# Designing a minibinder against phosphinothricin N-acetyltransferase

The binder covered a patch on a Bacillota phosphinothricin N-acetyltransferase made of a largely nonpolar helix face and, beside it, a strand and a loop leading into another helix.

Target sequence: MEFRLAKKSDAKRLLEIYKPYVEKTAITFEYEVPTIAEFEKRIEKIGSRYPYIVAIENDKIIGYAYAGAYRERAAYDWVVELSIYLDENERQHGAGSALYQKLLTALSALNYQRAYACITYPNPASVAFHKKFGFEQIGLFPKAGYKFEQWYGIVWLERSLQTTDKVSEIKLLTDLSENELEKILAN

Starting binder, 63 residues: MLSPDLEILYEEFLEYATEFGPEAFRAYMKKELSGKQQTIVFDDVEDDDLALIAEYVEEELAK

Modelled complex:
């Protein structure tokens, strides 16, 4: 299994992974599958600042994970929100664990302080996965999204990315050397 | 004996089954075991272990 940063040209394949979640589940609150062009723009915008990592097995992307801004105002800058999606047909590869390990390591190296995950409630498998990575539940909104003619909750999970609350200046993704990035993705 | 990772999964599945009932839990597990709902969680967990956890949850609910 190999890992690298996402490229704009990955958009079609990442959408193939994402589409079933949009159309068949409430795991994402998006109603319509983005176009390839829209998804290319998302990859470029997010990936220009945040780690956006793909997992590759047998020459095919089988999952991806990325971080993004939690909120806009400057006081939130040290906090990120994580997202992860796995190909529904590529089970038991360990891609999810490996993606999150690499993503969290990269975010710690960039001096981010906290990571949040917003998970559709109920989703016990996803909550268990996040707890495996040291996340703790910090809140539950019982009716937050409406899809498929029903209400879904969201649960918020959170973990620290550092051992201290003293903040350092956030590094740009480009401030990581190629060697540092290769070590993180190889780990 | 369950590994620490499988213990976490068991506890979350038991909490779900307790809250929503055994029928909802079985429907949820059917999606997980079929692979159609396998998203990001414990994708390194074998189907036999998922089935075992489901049995443990059902046993606990029956008490």
């Amino acid at each position: 299994m190999e890992f690298r940063l996402a490229k704009k040209s990955d958009a079609k394949r990442l959408l193939e992974i994402y589409k079933p979640y949009v159309e068949k589940t409430a795991i994402t609150f998006e109603y319509e599958v983005p176009t390839i062009a829209e998804f290319e723009k998302r990859i470029e915008k997010i990936g220009s600042r945040y780690p956006y990592i793909v997992a590759i097995e047998n020459d095919k992307i089988i999952g991806y994970a990325y971080a993004g801004a939690y909120r806009e105002r400057a006081a939130y800058d040290w906090v990120v929100e994580l997202s992860i999606y796995l190909d529904e047909n590529e089970r038991q590869h360990g891609a999810g664990s490996a993606l999150y390990q690499k993503l969290l390591t990269a975010l710690s190296a960039l001096n981010y302080q906290r990571a949040y995950a917003c998970i559709t409630y109920p989703n016990p498998a996803s909550v268990a996965f996040h707890k495996k990575f040291g996340f703790e539940q910090i809140g539950l909104f019982p009716k937050a999204g409406y899809k498929f003619e029903q209400w879904y909750g969201i649960v918020w999970l959170e973990r620290s990315l550092q051992t201290t609350d003293k903040v350092s200046e956030i590094k740009l993704l480009t401030d990581l050397s190629e060697n540092e990035l290769e070590k993180i993705l190889a780990n | 004996m369950l590994s620490p990772d499988l213990e976490i999964l068991y506890e979350e599945f038991l909490e779900y089954a307790t809250e929503f009932g055994p029928e909802a839990f079985r429907a949820y597990m059917k999606k997980e075991l079929s692979g159609k709902q396998q998203t990001i969680v414990f994708d390194d967990v074998e189907d036999d272990d998922l089935a075992l956890i489901a049995e443990y949850v059902e046993e606990e609910l029956a008490k």

The binder's first helix lay along target residues Y121 to K132, while its third reached toward target L86, F129 and the loop around G94. All structures and binding effects were predicted by evaluating modelled interfaces, and none was measured. Each candidate was compared with the incumbent, the best design up to then.

## Candidate 1

F to R at position 20, Y to F at 28 and E to K at 32 looked, in silico, like a major downgrade. The variant had no reliable pose, so its contacts were unknown. Binder F20 had rested against target Y121 and P122, and Y28 had hydrogen-bonded to the backbone of target A125. Charging the first site or removing the hydroxyl from the second may have hurt.

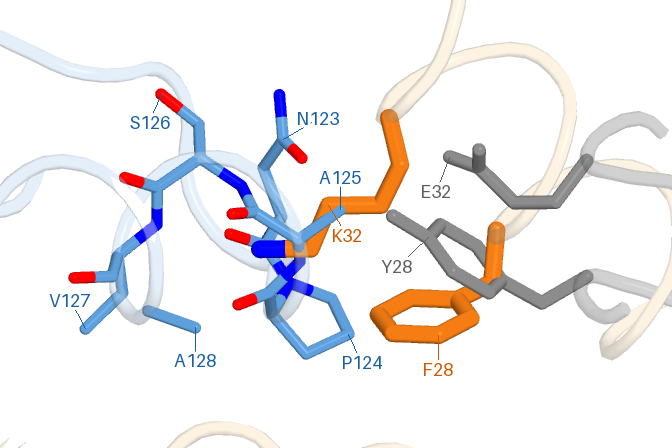
Y to F at 28 and E to K at 32, laid onto the earlier pose near target P124 and A125, with old side chains gray, new ones orange and target residues blue. Each close-up shows one of several predicted models, with close polar atoms joined by dashes; a bond that most other predictions lack is treated as absent in the text.

## Candidate 2

With I to E at position 8 and Y to F at 16, predicted binding went down. Binder E8 stayed against target A128 and K131, adding a salt bridge to the lysine, and F16 still met target P122 and P124. The bridge perhaps failed to repay the cost of putting a charge beside alanine, though the lost hydroxyl could also have mattered.

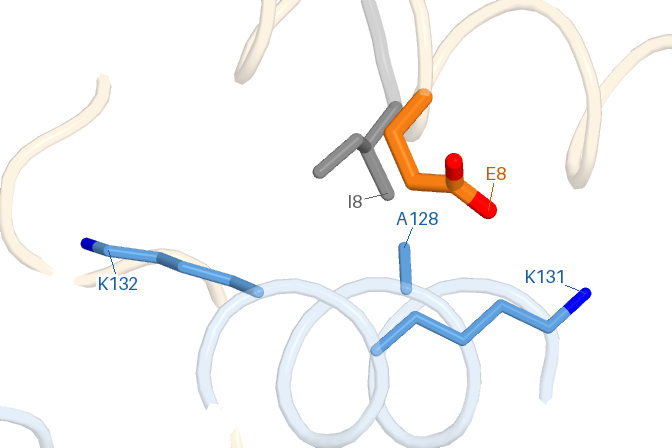
I to E at 8, beside target A128, K131 and K132.

## Candidate 3

The computed effect of V to P at position 41, F to L at 42 and V to I at 45 was roughly neutral, and the incumbent stayed. Positions 41 and 45 kept their contacts. Binder L42 touched target A125 in place of A128 and F129, suggesting that the ring at 42 was dispensable.

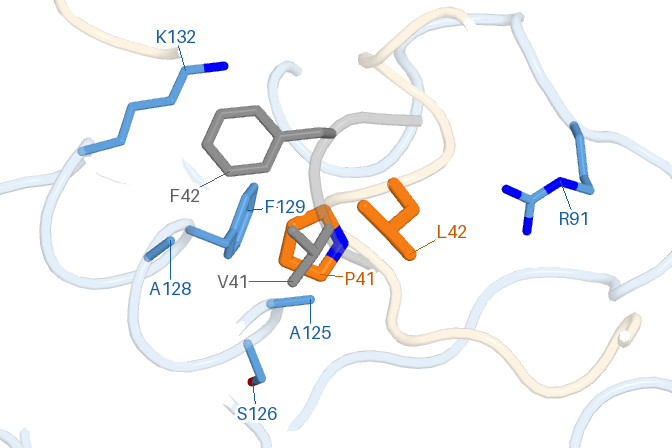
V to P at 41 and F to L at 42, near target A125, A128 and F129.

## Candidate 4

Per the model, E to V at position 12 with F to K at 42 probably boosted affinity, and this became the incumbent. Binder V12 gave up a salt bridge to target K131 but still sat against P124, V127 and A128, a nonpolar patch that plausibly suited valine better. Binder K42 made no lasting contact, while Q37 and Q38 now reached target E88. Neither change was tested alone.

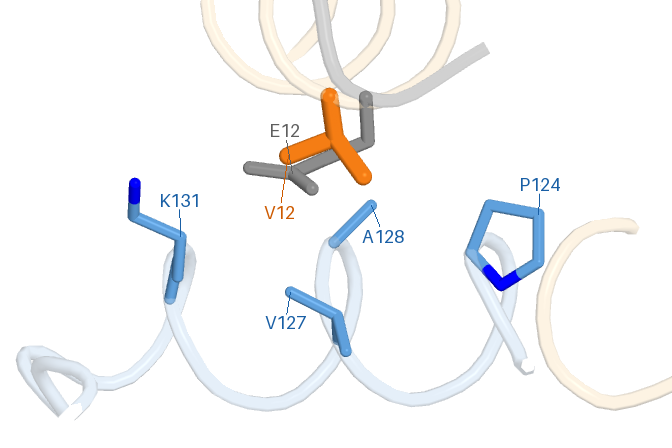
E to V at 12, facing target P124, V127, A128 and K131.

## Candidate 5

Here Y to W at position 16 and I to M at 40 sharply lowered predicted binding. No dependable pose emerged. Binder Y16 had lain against target P122 and P124, and I40 had nestled among target L86, A125, S126 and F129. A bulkier ring or a longer, more flexible chain may have fitted poorly.

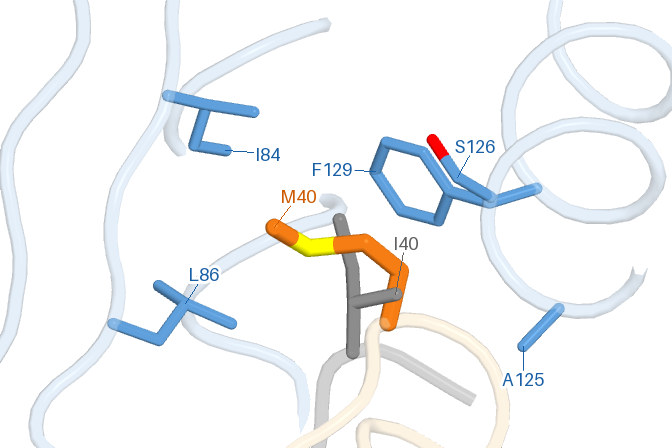
I to M at 40, among target I84, L86, A125, S126 and F129.

## Candidate 6

For E to H at position 19 with D to S at 43, the modelled result was a large loss relative to the incumbent. This variant could not be placed with confidence. Binder E19 had only grazed target Y121, but D43 had hydrogen-bonded to the backbone of target G94 through S97. Backbone NH groups at the start of a helix welcome a carboxylate, making its removal the likelier cause.

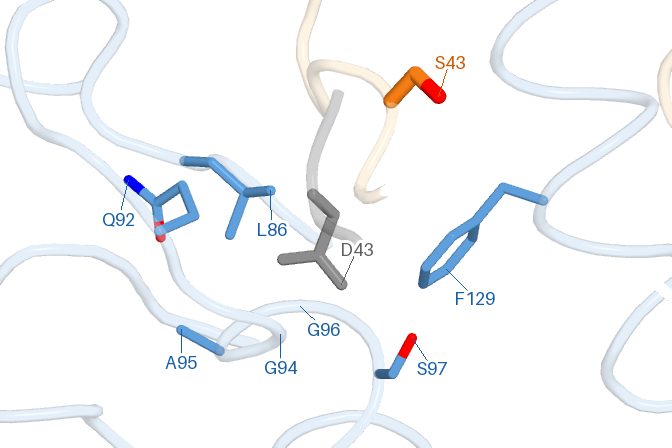
D to S at 43, laid onto the earlier pose beside target G94, A95, G96 and S97.

## Candidate 7

Checked in silico, D to F at position 44 and D to L at 47 looked like an upgrade, and both were carried forward. Binder F44 exchanged a hydrogen bond to target S97 and a salt bridge to K132 for packing against A128, F129 and K132. Binder D5 picked up a bridge to that lysine. Position 47 had no stable contact before or after, so covering nonpolar surface with the ring seemed the likelier explanation.

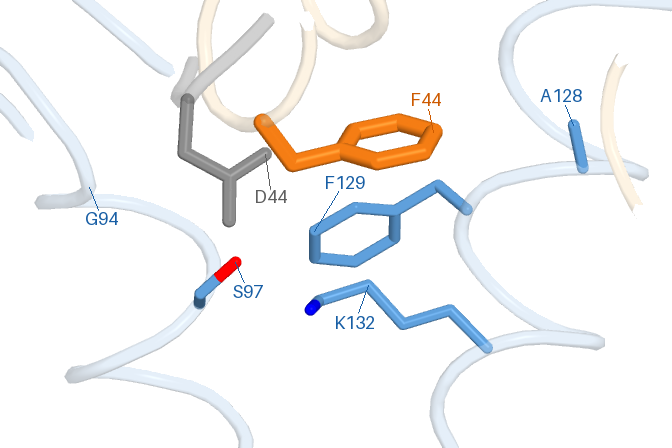
D to F at 44, near target S97, A128, F129 and K132.

## Candidate 8

With V to M at position 12, F to A at 20 and Q to E at 37, computed binding fell steeply. Binder M12 kept valine's partners, but A20 no longer reached target Y121 and P122. Binder E37 left target E88 for T25, possibly through charge repulsion, and Q38 also lost hold of E88. Either the missing ring or the disturbed loop could have been responsible.

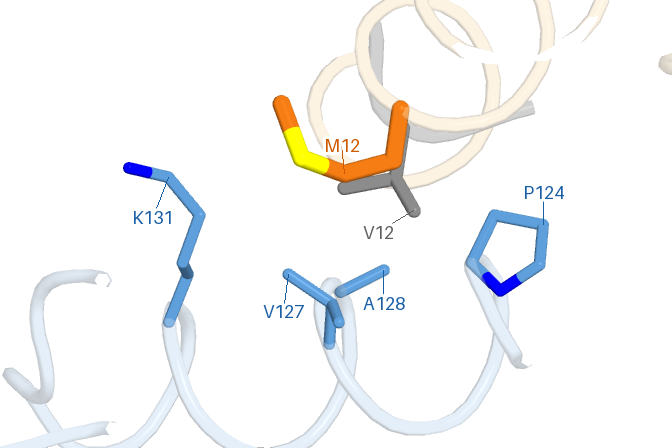
V to M at 12, against target P124, V127, A128 and K131.

## Candidate 9

The predicted effect of I to V at position 40 and V to L at 41 was strongly negative. Binder V40 retained target L86 and F129 but lost A125 and S126, while L41 still touched A125. Binder D43 also slipped off target L86. Valine, one carbon shorter, may have underfilled the site, although leucine's share was unresolved.

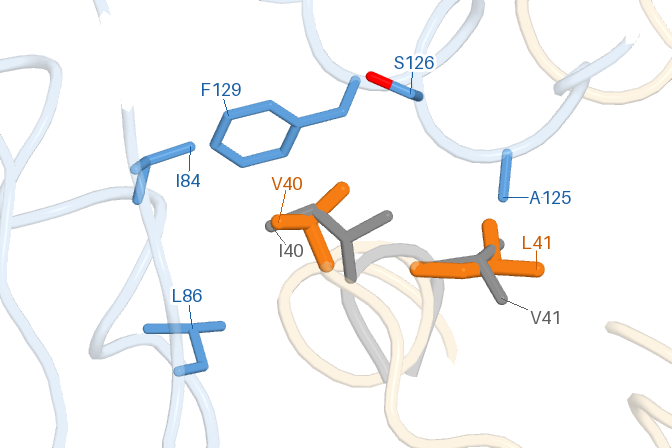
I to V at 40 and V to L at 41, near target L86, A125, S126 and F129.

## Candidate 10

Per the model, S to T at position 3, Q to F at 38 and D to I at 43 probably cut affinity severely. Position 3 stayed off the interface. Binder F38 met target Y21, L86 and E88 but lost glutamine's backbone bonds to E88 and Q92. Binder I43 kept only target L86, shedding every hydrogen bond to G94 through S97. Nonpolar contact apparently could not replace these polar networks.

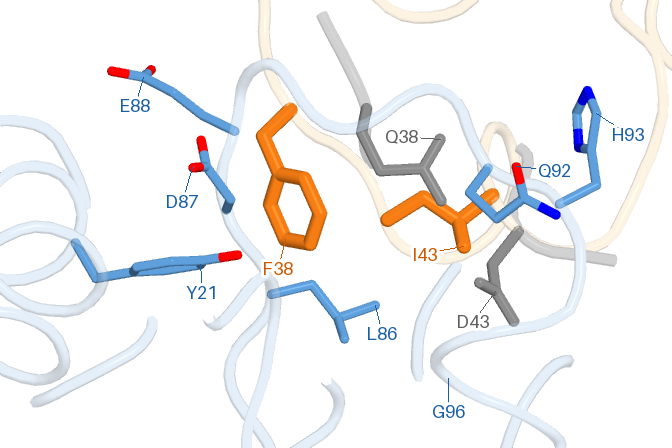
D to I at 43 and Q to F at 38, near target Y21, L86, E88 and G96.

## Candidate 11

Here L to I at position 33, E to S at 46 and D to E at 49 raised predicted binding, giving a new incumbent. None of these positions held a lasting contact with the target before or after, so the contacts did not explain the gain.

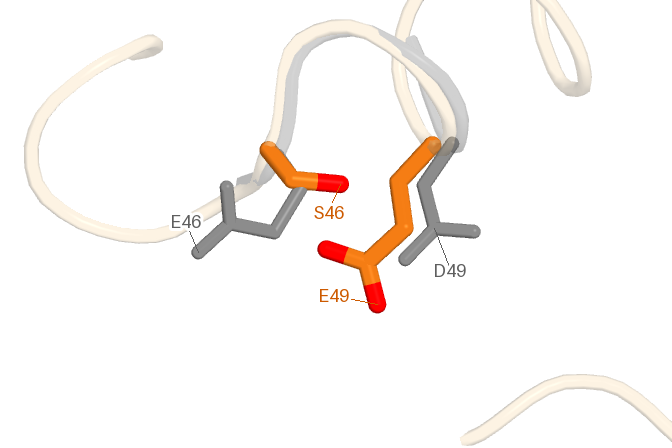
E to S at 46 and D to E at 49, with no target residue close enough to be drawn.

## Candidate 12

For V to L at position 41 with D to S at 43, the computed result was a heavy loss against the incumbent. Binder L41 kept target A125, but S43 merely brushed the loop where aspartate had bonded to target H93 through S97. Serine, short and uncharged, probably could not engage so many backbone groups at once.

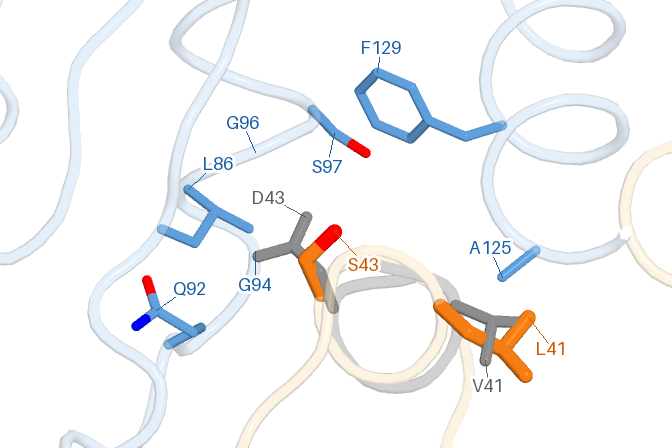
D to S at 43 and V to L at 41, near target G94, G96, S97 and A125.

## Candidate 13

In silico, Q to L at position 38 and F to D at 44 looked like a severe downgrade. Binder L38 turned toward target P20, Y21 and T25, still touching E88 but without the backbone bonds to E88 and Q92. Binder D44 regained its polar links to target S97 and K132 but left A128 and F129. Both losses may have counted.

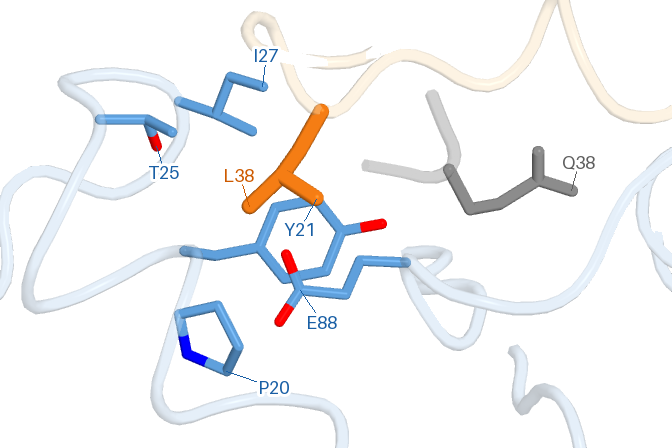
Q to L at 38, with the old binder laid onto the new pose near target P20, Y21, T25 and E88.

## Candidate 14

With V to A at position 12 and E to V at 19, modelled binding dropped a long way. Binder A12 reached only target P124, losing V127 and A128, and Q38 lost a backbone bond to target E88. Position 19 skimmed target Y121 either way, so alanine's small size seemed the more plausible cause.

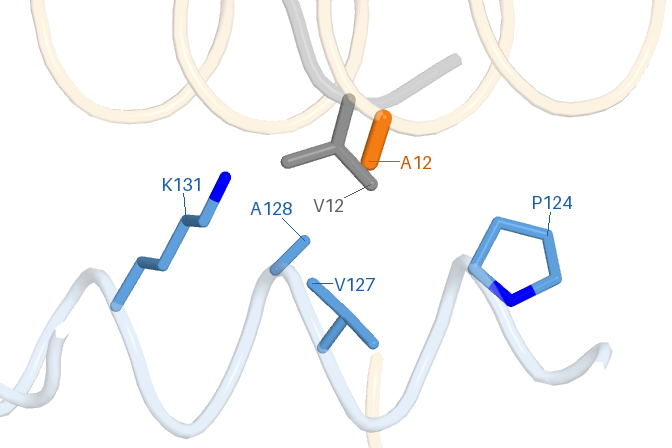
V to A at 12, facing target P124, V127 and A128.

## Candidate 15

The predicted effect of F to D at position 44 and L to D at 47 was markedly negative. This pair undid candidate 7. Binder D44 again bonded to target S97 and K132 at the expense of nonpolar packing, and D47 scarcely met target Q92. Binder D43 also lost contacts with target G96 and S97, hinting that the ring had helped seat its neighbour.

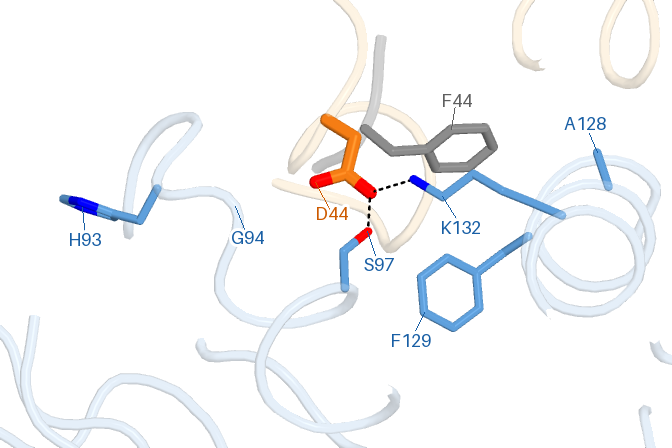
F to D at 44, beside target S97, A128, F129 and K132.

## Candidate 16

Per the model, D to S at position 43 and F to D at 44 probably weakened affinity greatly. Binder S43 made backbone bonds along target Q92 to G94 and reached G96, but lost A95 and S97. Binder D44 left target A128 and F129 and bridged to K132, while D5 lost its own bridge there. Moving the carboxylate one position along apparently did not preserve its role.

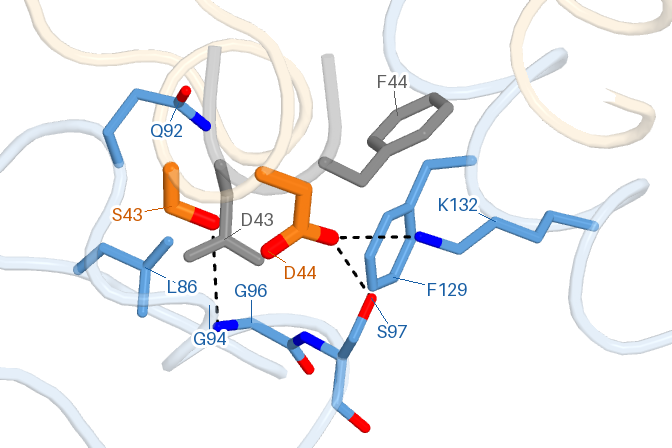
D to S at 43 and F to D at 44, near target G94, G96, S97 and K132.

## Candidate 17

Here Q to L at position 38, I to V at 40 and F to D at 44 lowered computed binding substantially. The pose shifted, and binder L38 had no stable partner. Binder V40 gained target I84 but lost A125 and S126, and D44 again traded packing for polar bonds. With three sites disturbed, no single change could be blamed.

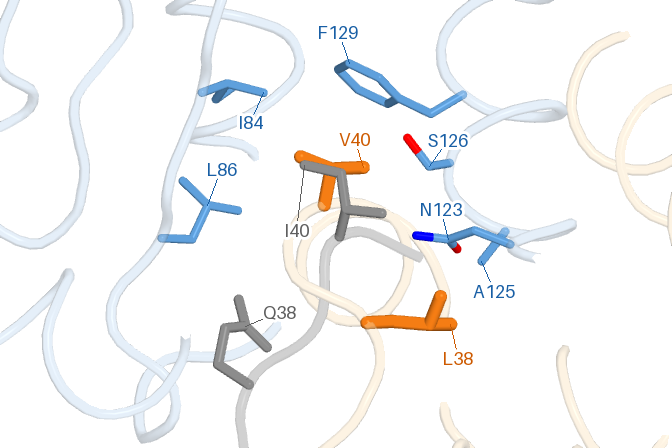
Q to L at 38 and I to V at 40, with the old binder laid onto the new pose near target I84, L86 and F129.

## Candidate 18

For Q to F at position 38 with F to D at 44, the predicted result was a large loss relative to the incumbent. The binder shifted, and F38 lay against target P20, Y21, K24, T25 and E88 without glutamine's hydrogen bonds. Binder D44 left target A128 and F129, and I40 came away from target A125 and S126. The new aromatic contacts evidently did not compensate.

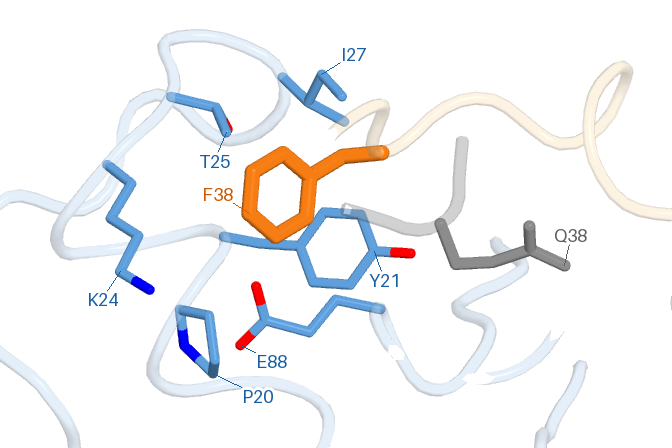
Q to F at 38, with the old binder laid onto the new pose near target P20, Y21, K24, T25 and E88.

## The best design and what the target favored

Candidate 11 was the best overall, with a confidently modelled interface and far better predicted binding than the start. It combined the changes from candidates 4, 7 and 11.

Final binder: MLSPDLEILYEVFLEYATEFGPEAFRAYMKKEISGKQQTIVKDFVSLDELALIAEYVEEELAK

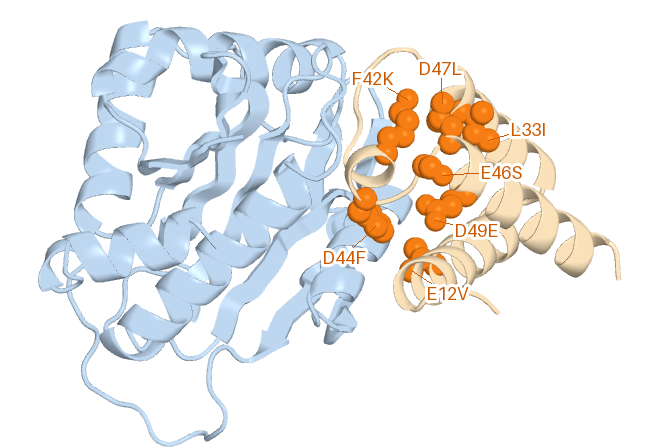
The final complex, with the target pale blue, the binder pale orange and side chains that differ from the start as orange spheres.

Changes always came in groups, so preferences at single positions remained inferences. Along the target's helix face, the predictions favored nonpolar side chains of fitting size: binder I8 against target A128 and K131, V12 against P124, V127 and A128, I40 between L86 and F129, and F44 over A128, F129 and K132. The best design also kept its aromatic Y16, F20 and Y28 around target Y121, P122 and P124.

At the target's loop, the predictions favored hydrogen bonding, with binder D43 engaging the backbone from H93 to S97 and Q38 holding E88 and Q92. Binder position 42 appeared tolerant. The predictions argued against replacing D43 with serine or isoleucine, making position 38 hydrophobic, shrinking 12, 20 or 40, and putting acids at 8, 12 or 44 for a salt bridge where nonpolar packing was available.